# Reshaping a minibinder against a bacterial ArsR family regulator

Target, an ArsR family transcriptional regulator or a domain of one: MVAALPALDDTFRALADPTRRAVVQALGRGPASVSELAKPFEMALPSFLQHLKVLEECGLVATRKAGRVRTCTLRSEPLAAAEHWLEAQRSLWTRRLDQLDRLALQLKNQEENG

Starting minibinder: DNIKEEKLKILEENLAEMAEFLDYYAAIIEVTDGEDRGEAEEEFEKFIERLEKLATAYIKLRAAADQ

The predicted pose of the binder on its target:
């Protein structure tokens, strides 16, 4: 169906961690160096770099060298794909919830009326 | 009876799936900015309210079925 289905799973897995969400939020405000991104977190640099690696592997973050500085930028494509998938899920759940409400009412009426 | 238990299991399974969907929704809201975030938060809250009402109904129906 959608060529990005495995990448979509990776995107949601990456965003399940609050450190990685904070990195994505920071990059939403503009590009930043690895050292700038790491500063607010009280963790060892290797641990922070592992978070960054997860974001790079799912395509949310790209890095570029400019001299000796690695600059991170947010890639919008996987995030937009996740947002589009959520839109479809909202429509699905709107319909399902109506059906489930009716099912629950049927069960309640059966219990009261015998 | 089997039909009632099947319907209860459908409710239970869908409640679990909806909770998982809402976990994904919350993660996206956290990384969304501006007016788009506000709109998403309002719709998220509406789904939460519907989930809570349905879960409450399920708990009562399950308790009655187990008596």
């Amino acid at each position: 169906m959608v060529a990005a289905l495995p990448a979509l799973d990776d995107t949601f897995r990456a965003l399940a961690d609050p450190t990685r969400r904070a990195v994505v939020q920071a990059l939403g405000r503009g590009p930043a160096s690895v050292s700038e991104l790491a500063k607010p977190f009280e963790m060892a640099l290797p641990s922070f770099l592992q978070h960054l690696k997860v974001l790079e592997e799912c395509g949310l973050v790209a890095t570029r060298k400019a001299g000796r500085v690695r600059t991170c930028t947010l890639r919008s494509e996987p995030l937009a794909a996740a947002e589009h998938w959520l839109e479809a899920q909202r429509s699905l759940w709107t319909r399902r919830l109506d059906q489930l409400d009716r099912l629950a009412l049927q069960l309640k009426n059966q219990e009261e009326n015998g | 009876d089997n039909i009632k238990e099947e319907k209860l299991k459908i409710l239970e399974e869908n409640l679990a799936e909806m909770a998982e969907f809402l976990d994904y929704y919350a993660a996206i809201i956290e990384v969304t900015d501006g007016e788009d975030r506000g709109e998403a938060e309002e719709e998220f809250e509406k789904f939460i309210e519907r989930l809570e009402k349905l879960a409450t109904a399920y708990i009562k129906l399950r308790a009655a079925a187990d008596q």

The site was helical. At one end lay the target's F12, R21 and V24; in the middle, L86, R90 and W93; and beyond them, a hydrophobic strip of L97, L100, L103, A104 and L107, bordered by the acidic D98 and D101. The binder covered this surface with two helices.

All structures and binding effects here were predicted by computation, and none was measured experimentally. Each variant was built on the working design, the best so far, and compared with it. Replaced residues always belong to the binder, and the partners they touch belong to the target.

## The hydrophobic strip and its acidic border

N14S+R50Q altered both helices. N14 had rested against the target's W93 and L100, while R50 had lain on L97 and formed salt bridges with D98 and D101. The variant was predicted to be strongly deleterious, and no reliable bound arrangement emerged. Glutamine lacks arginine's charge and serine covers less surface than asparagine, so either loss could have mattered.

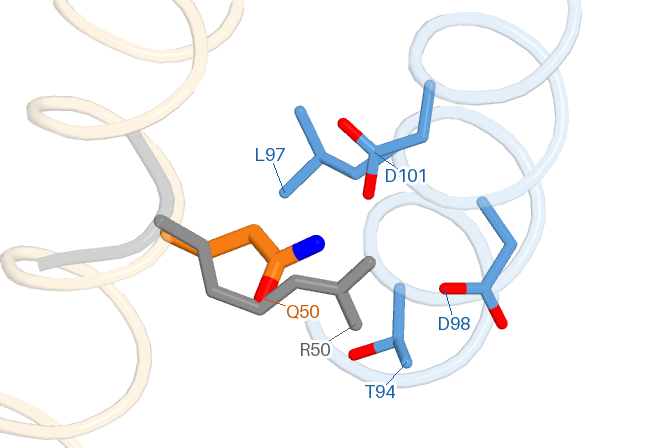
R50Q near the target's L97, D98 and D101, with the old side chain gray, the new one orange and target residues blue. Only one of the repeated predictions is pictured each time, with dashes for its possible hydrogen bonds; the description keeps to bonds found in a majority of the models.

In R37Q+L54M, both on helix 2, R37 had only grazed the target's Q25, and L54 had sat against L100. The predicted effect was again strongly deleterious. Q37 had no lasting partner, while M54 reached L100, D101 and A104. Elsewhere the binder's I28 and V31 gained contacts, but its F21 lost the target's R90 and its Y24 lost W85. The replacements may have shifted the binder enough to disturb its central packing.

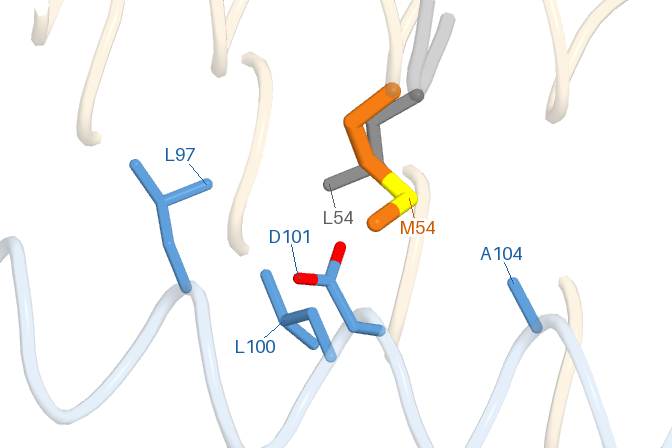
L54M beside the target's L100, D101 and A104.

L8I+F47I put isoleucine into each helix. L8 had touched the target's L107, and F47 had spanned R90, W93 and L97. This pair was predicted to be deleterious. I8 scarcely reached L107, and I47 kept R90 and W93 but lost L97, which the binder's L51 picked up. The binder's L11 and N14 also lost packing. Isoleucine branches close to the backbone and suits helices less well than leucine, which may have loosened the fit.

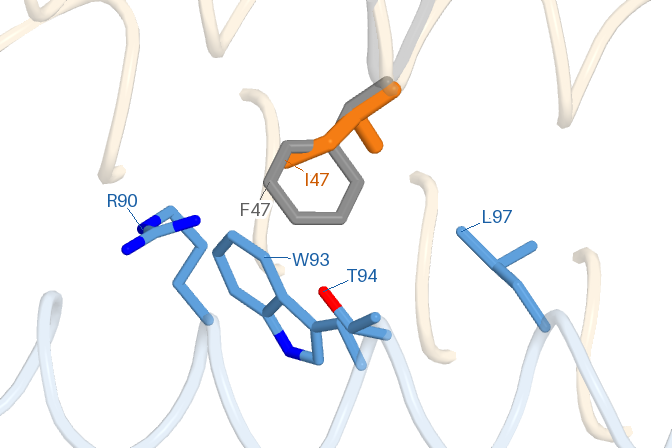
F47I facing the target's R90, W93 and L97.

N14L+R50V placed hydrophobic side chains where N14 had met the target's W93 and L100, and where R50 had met L97, D98 and D101. The prediction was strongly deleterious, with no dependable docking. Leucine might seem suited to those neighbors, but its own effect could not be separated from that of valine, which cannot pair with aspartates.

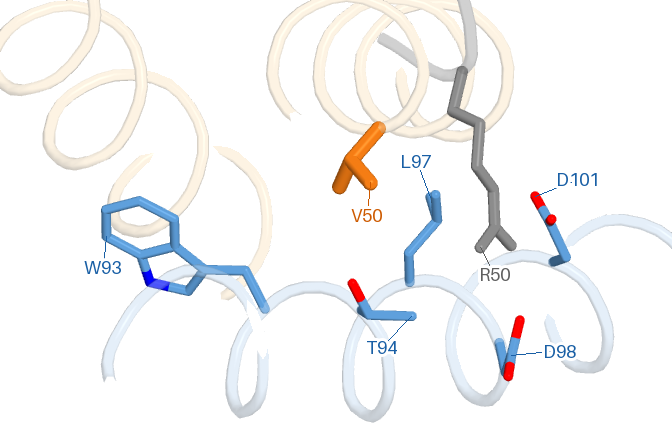
R50V near the target's L97, D98 and D101.

K4F+M18V changed helix 1, where K4 had brushed the target's L107 and M18 had lain across W93 and L97. Together they were predicted to be strongly deleterious. F4 settled on L107, but V18 touched only W93, and the binder's L11 lost L103. Valine was probably too short to fill the central space, and added packing at the tip did not compensate.

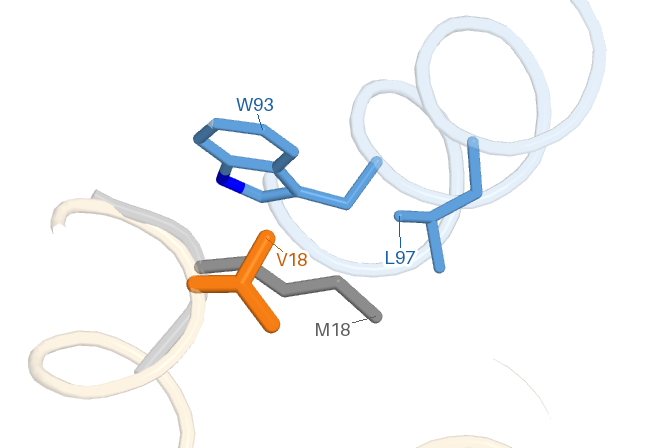
M18V beside the target's W93 and L97.

L8E+N14V replaced the leucine against the target's L107 and the asparagine against W93 and L100. This variant, too, was predicted to be strongly deleterious, and its placement on the target was uncertain. Glutamate would bring a charge to a hydrophobic contact, and valine would remove a polar amide; either was a plausible cause.

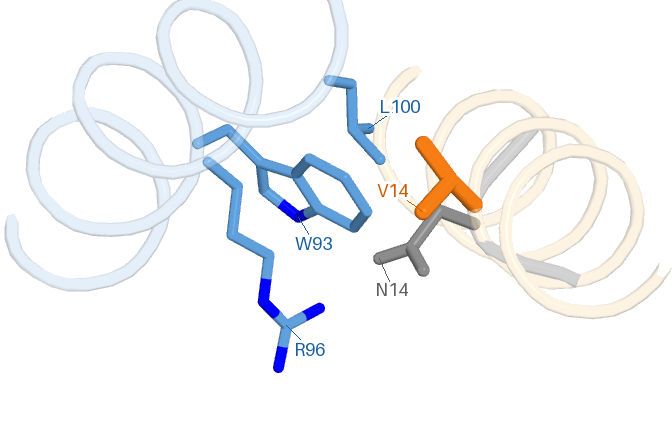
N14V overlaid on the working design's pose, near the target's W93, R96 and L100.

## The connecting loop and the face of helix 2

D33S+A40L changed a loop residue and a helix 2 residue, neither of which had touched the target consistently. The combination was predicted to be beneficial and became the working design. S33 still had no partner, and L40 lightly touched the target's L86 and R90. The binder's F21 gained W85, and its I28 gained A82. Leucine may have filled space at the rim and helped seat helix 1, although the loop replacement could also have contributed.

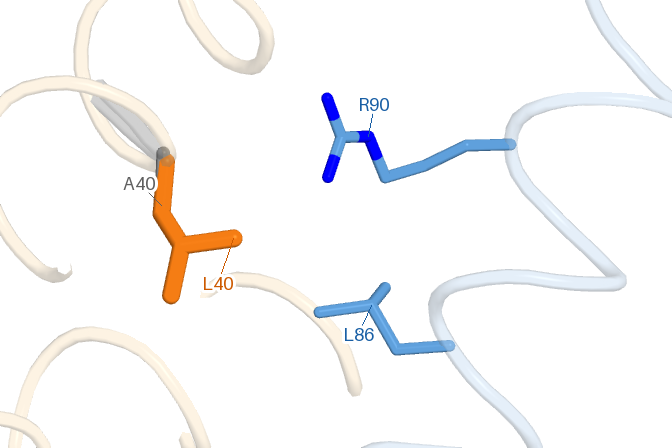
A40L near the target's L86 and R90.

E43R+R50H altered charged residues on helix 2. In the working design, E43 had leaned on the target's R90, and R50 had retained L97, D98 and D101. A deleterious effect was predicted. R43 formed a salt bridge with E87 but stood close to the like-charged R90. H50 kept L97 and hydrogen-bonded to D101, without any salt bridge. Repulsion and weaker charge pairing probably outweighed the new interaction.

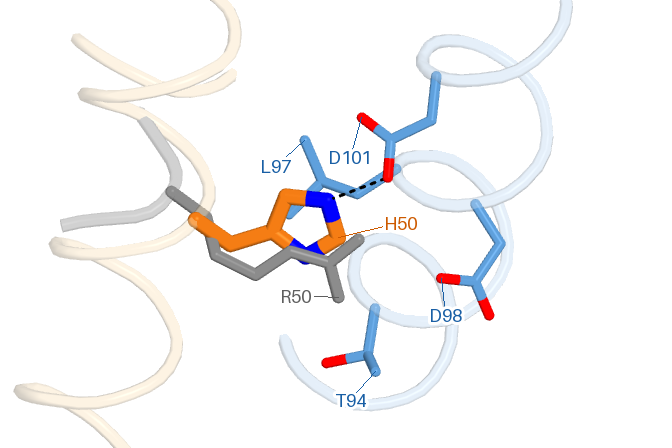
R50H facing the target's L97, D98 and D101.

With I10Q+R50M, the residues replaced were an isoleucine on the target's L103 and the arginine on L97, D98 and D101. The result was predicted to be strongly deleterious. Q10 hardly touched L103, M50 held only L97, and the binder's L11, F21 and F47 each lost some packing. Methionine can imitate arginine's nonpolar stem but not its charged tip, suggesting that the stem alone was insufficient, though I10Q may have shared the cost.

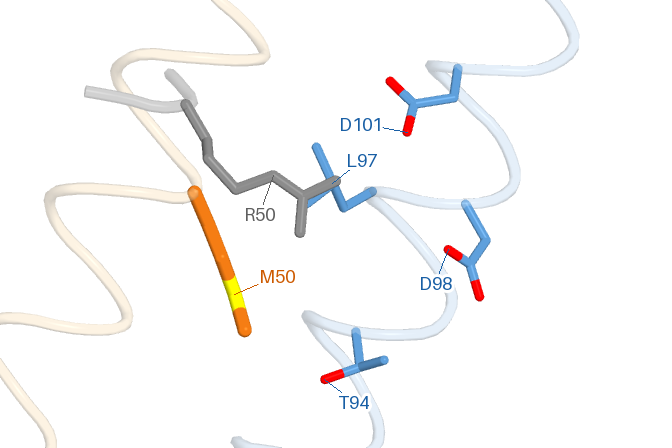
R50M beside the target's L97, D98 and D101.

## Helix 1, from the strip to the R21 end

K7L+L11W changed neighboring turns of helix 1. K7 had lain along the target's L103 and L107, and L11 against L100 and A104. These replacements were predicted to be strongly deleterious. L7 moved onto L100, L103 and A104, while W11 touched only L100. The binder's I3 came onto the strip as its L8 and I10 left it, and its K4 lost a salt bridge with the target's E111. Tryptophan's bulk may have pushed the helix out of register.

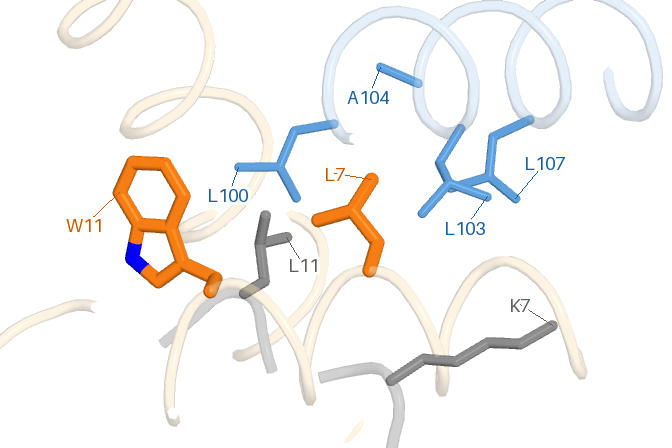
K7L+L11W near the target's L100, L103, A104 and L107, with the old binder overlaid on the new pose.

K7R+E17Q replaced the same lysine on the target's L103 and L107, along with a glutamate that had touched W93 and formed a salt bridge with R96. The predicted effect was neutral, so the working design stayed. R7 kept the lysine's partners, and Q17 kept W93 while hydrogen-bonding to R96. Similar shapes and a substitute polar interaction probably preserved the fit.

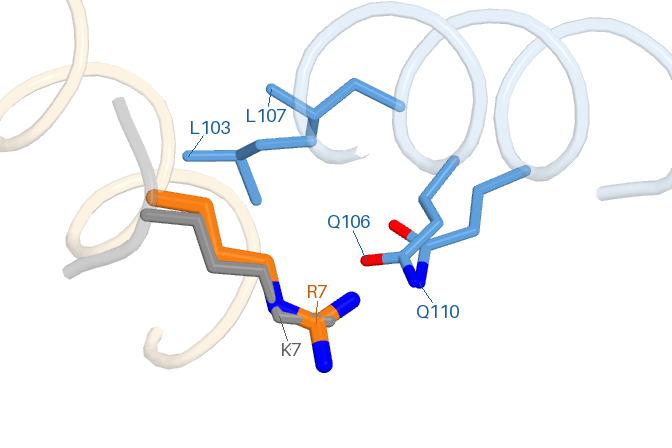
K7R alongside the target's L103 and L107.

In I10M+E30K, I10 had rested on the target's L103. E30 had packed against the target's R21 and formed a salt bridge with it, while its backbone hydrogen-bonded to Q25. The pair was predicted to be strongly deleterious. M10 only skimmed L103, and K30 placed a positive charge beside R21. Turning attraction into repulsion was the likeliest cause, with looser packing at position 10 possibly adding to it.

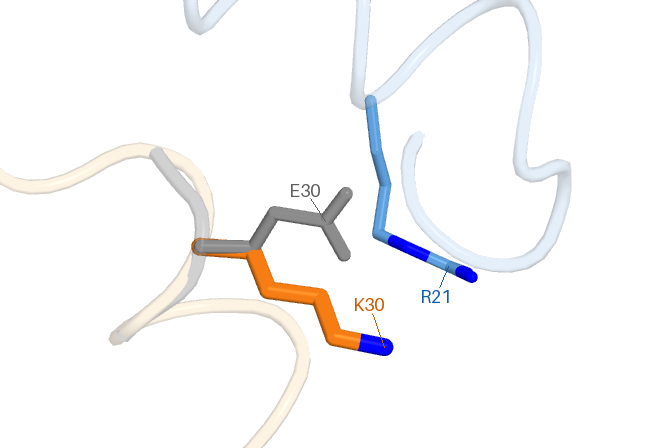
E30K next to the target's R21.

V31D+R50I changed a valine nestled against the target's R21 and V24, and the arginine that met L97, D98 and D101. A strongly deleterious effect was predicted, and the binder found no well-defined position. Aspartate might have paired with R21, but would be poorly suited to V24, while isoleucine offered the target's aspartates no charge. Neither explanation could be checked against contacts.

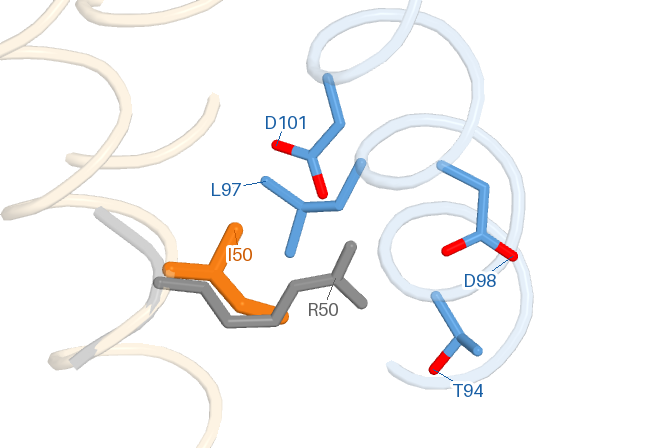
R50I overlaid on the working design's pose, near the target's L97, D98 and D101.

## Around the target's aromatic residues

M18L+Y24K replaced the methionine on the target's W93 and L97 and the tyrosine on F12 and W85. This variant was predicted to be beneficial and became the working design, with D33S+A40L retained. L18 and K24 kept the same partners, so the contacts did not explain the gain. Leucine is less flexible than methionine and reaches farther than valine, while lysine can lie along aromatic rings and attract them through its charge. Either might have helped.

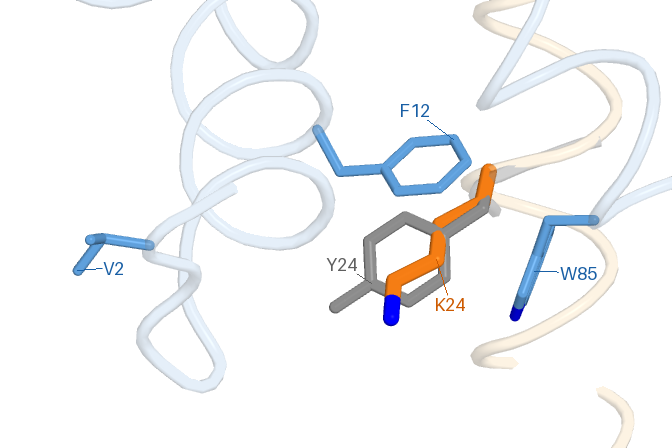
Y24K beside the target's F12 and W85.

A27W+I28M changed adjacent residues: A27 had been just within reach of the target's L15 and R21, and I28 had packed against F12, A82 and L86. The outcome was predicted to be neutral, and neither was kept. W27 spread over F12, L15, A16 and R21, M28 added E83, and the binder's E43 formed a salt bridge with the target's R90. The wider contact may have been offset by the cost of accommodating the new side chains.

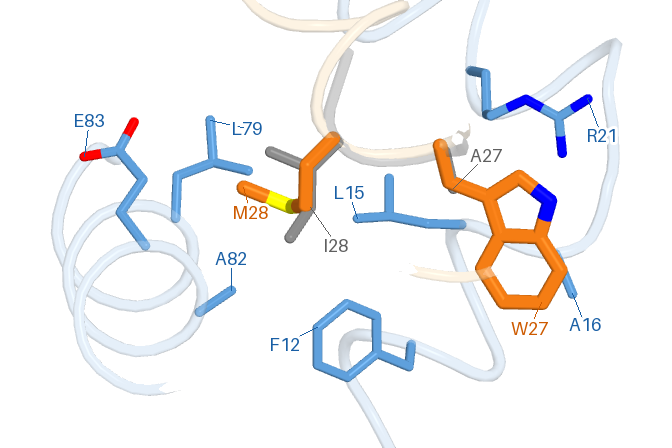
A27W+I28M among the target's F12, L15, R21, A82 and E83.

K4T+A27W combined replacements at two light contacts, K4 with the target's L107 and A27 with L15 and R21. This was likewise predicted to be neutral. T4 grazed L107 and Q110, and W27 again covered F12, L15, A16 and R21. Both positions appeared to be tolerant parts of the rim.

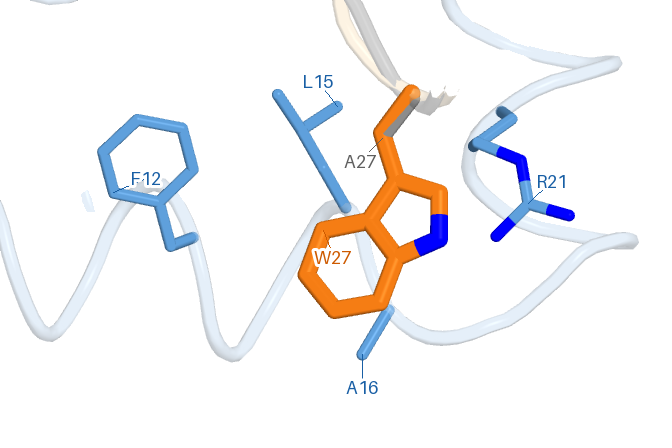
A27W against the target's F12, L15, A16 and R21.

D36S+F47L replaced an aspartate with no regular partner and the phenylalanine spanning the target's R90, W93 and L97. The prediction was neutral. S36 remained free and L47 touched only R90, while the binder's E43 gained packing and a salt bridge with that arginine. This may have compensated for the missing ring. It also suggested that losing L97 was not, by itself, the explanation for L8I+F47I.

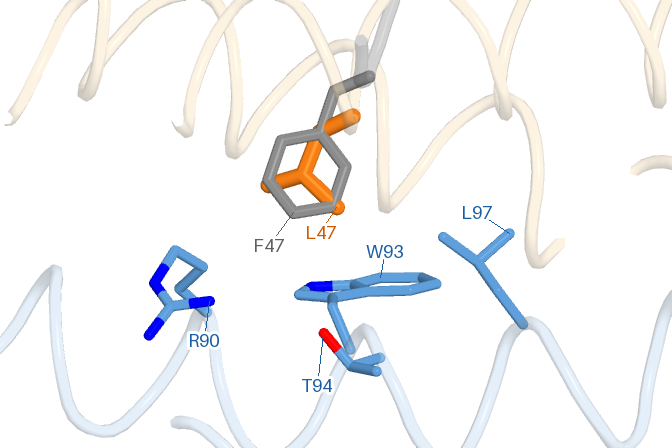
F47L near the target's R90, W93 and L97.

## The flanks of the interface

In L11I+T32S, L11 had been seated on the target's L100, L103 and A104, and the loop residue T32 had brushed E83. The replacements were predicted to be neutral. I11 kept L103 and A104 but lost L100, S32 still brushed E83, and the binder's N14 regained the target's W93. A leucine-sized side chain probably fitted here with only minor adjustment.

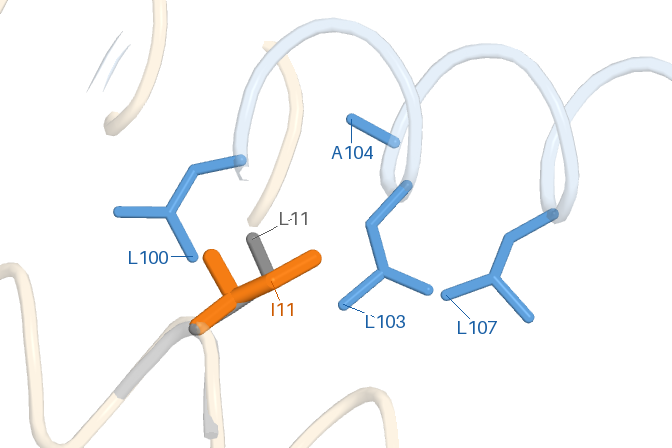
L11I facing the target's L100, L103 and A104.

A27W+K46M replaced the alanine near the target's L15 and R21 and a lysine with no persistent contact. Its predicted effect was neutral, leaving the working design unchanged. W27 again lay on F12, L15, A16 and R21, M46 had no partner, and the binder's E43 paired with the target's R90. With each accompanying replacement, tryptophan had added contacts without an overall gain, for reasons the contacts did not reveal.

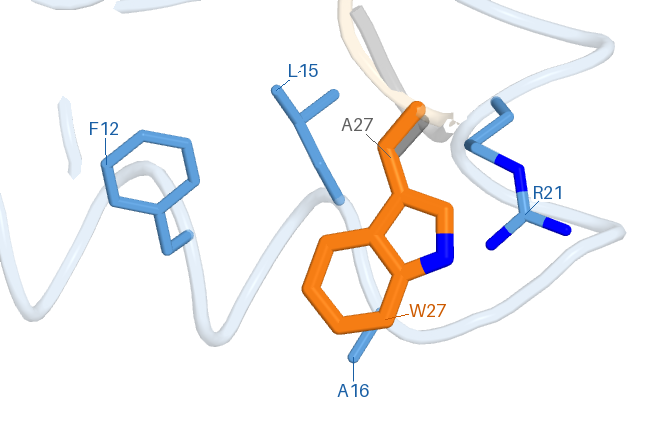
A27W beside the target's F12, L15, A16 and R21.

## What the target wants from a binder

The best design carried M18L+Y24K+D33S+A40L. It was predicted to bind far better than the starting design, with a confidently modelled interface.

Final minibinder: DNIKEEKLKILEENLAELAEFLDKYAAIIEVTSGEDRGELEEEFEKFIERLEKLATAYIKLRAAADQ

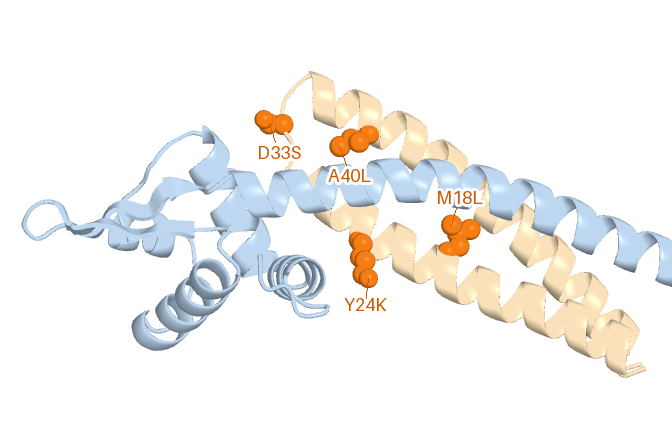
The final complex, with the target pale blue, the binder pale orange and side chains differing from the start shown as orange spheres.

Because replacements came in pairs, every preference was an inference. The predictions favored a hydrophobic center, with the binder's L18, F21 and F47 around the target's W93, although leucine was tolerated at 47. Along the target's L100 to L107 strip, they favored medium-sized aliphatic side chains at binder positions 8, 10, 11 and 54, and a long basic one at 7. The binder's I28 and V31 supplied nonpolar packing at the other end. K24 against the target's aromatic rings and L40 at the rim each belonged to a pair predicted to be beneficial.

The predictions also favored matching charges: arginine at binder position 50 for the target's D98 and D101, and glutamate at 30 for the target's R21. Every variant that replaced R50 was predicted to be deleterious, as was every one that replaced N14, which hydrogen-bonded to the target's R96 in the final model. Binder position 17 accepted glutamate or glutamine.

The changes to avoid, according to the predictions, were positive charges beside the target's R21 or R90, acids at the binder's hydrophobic positions 8 and 31, tryptophan at 11 and a short side chain at 18. Extra contact at the rim did not reliably improve predicted binding.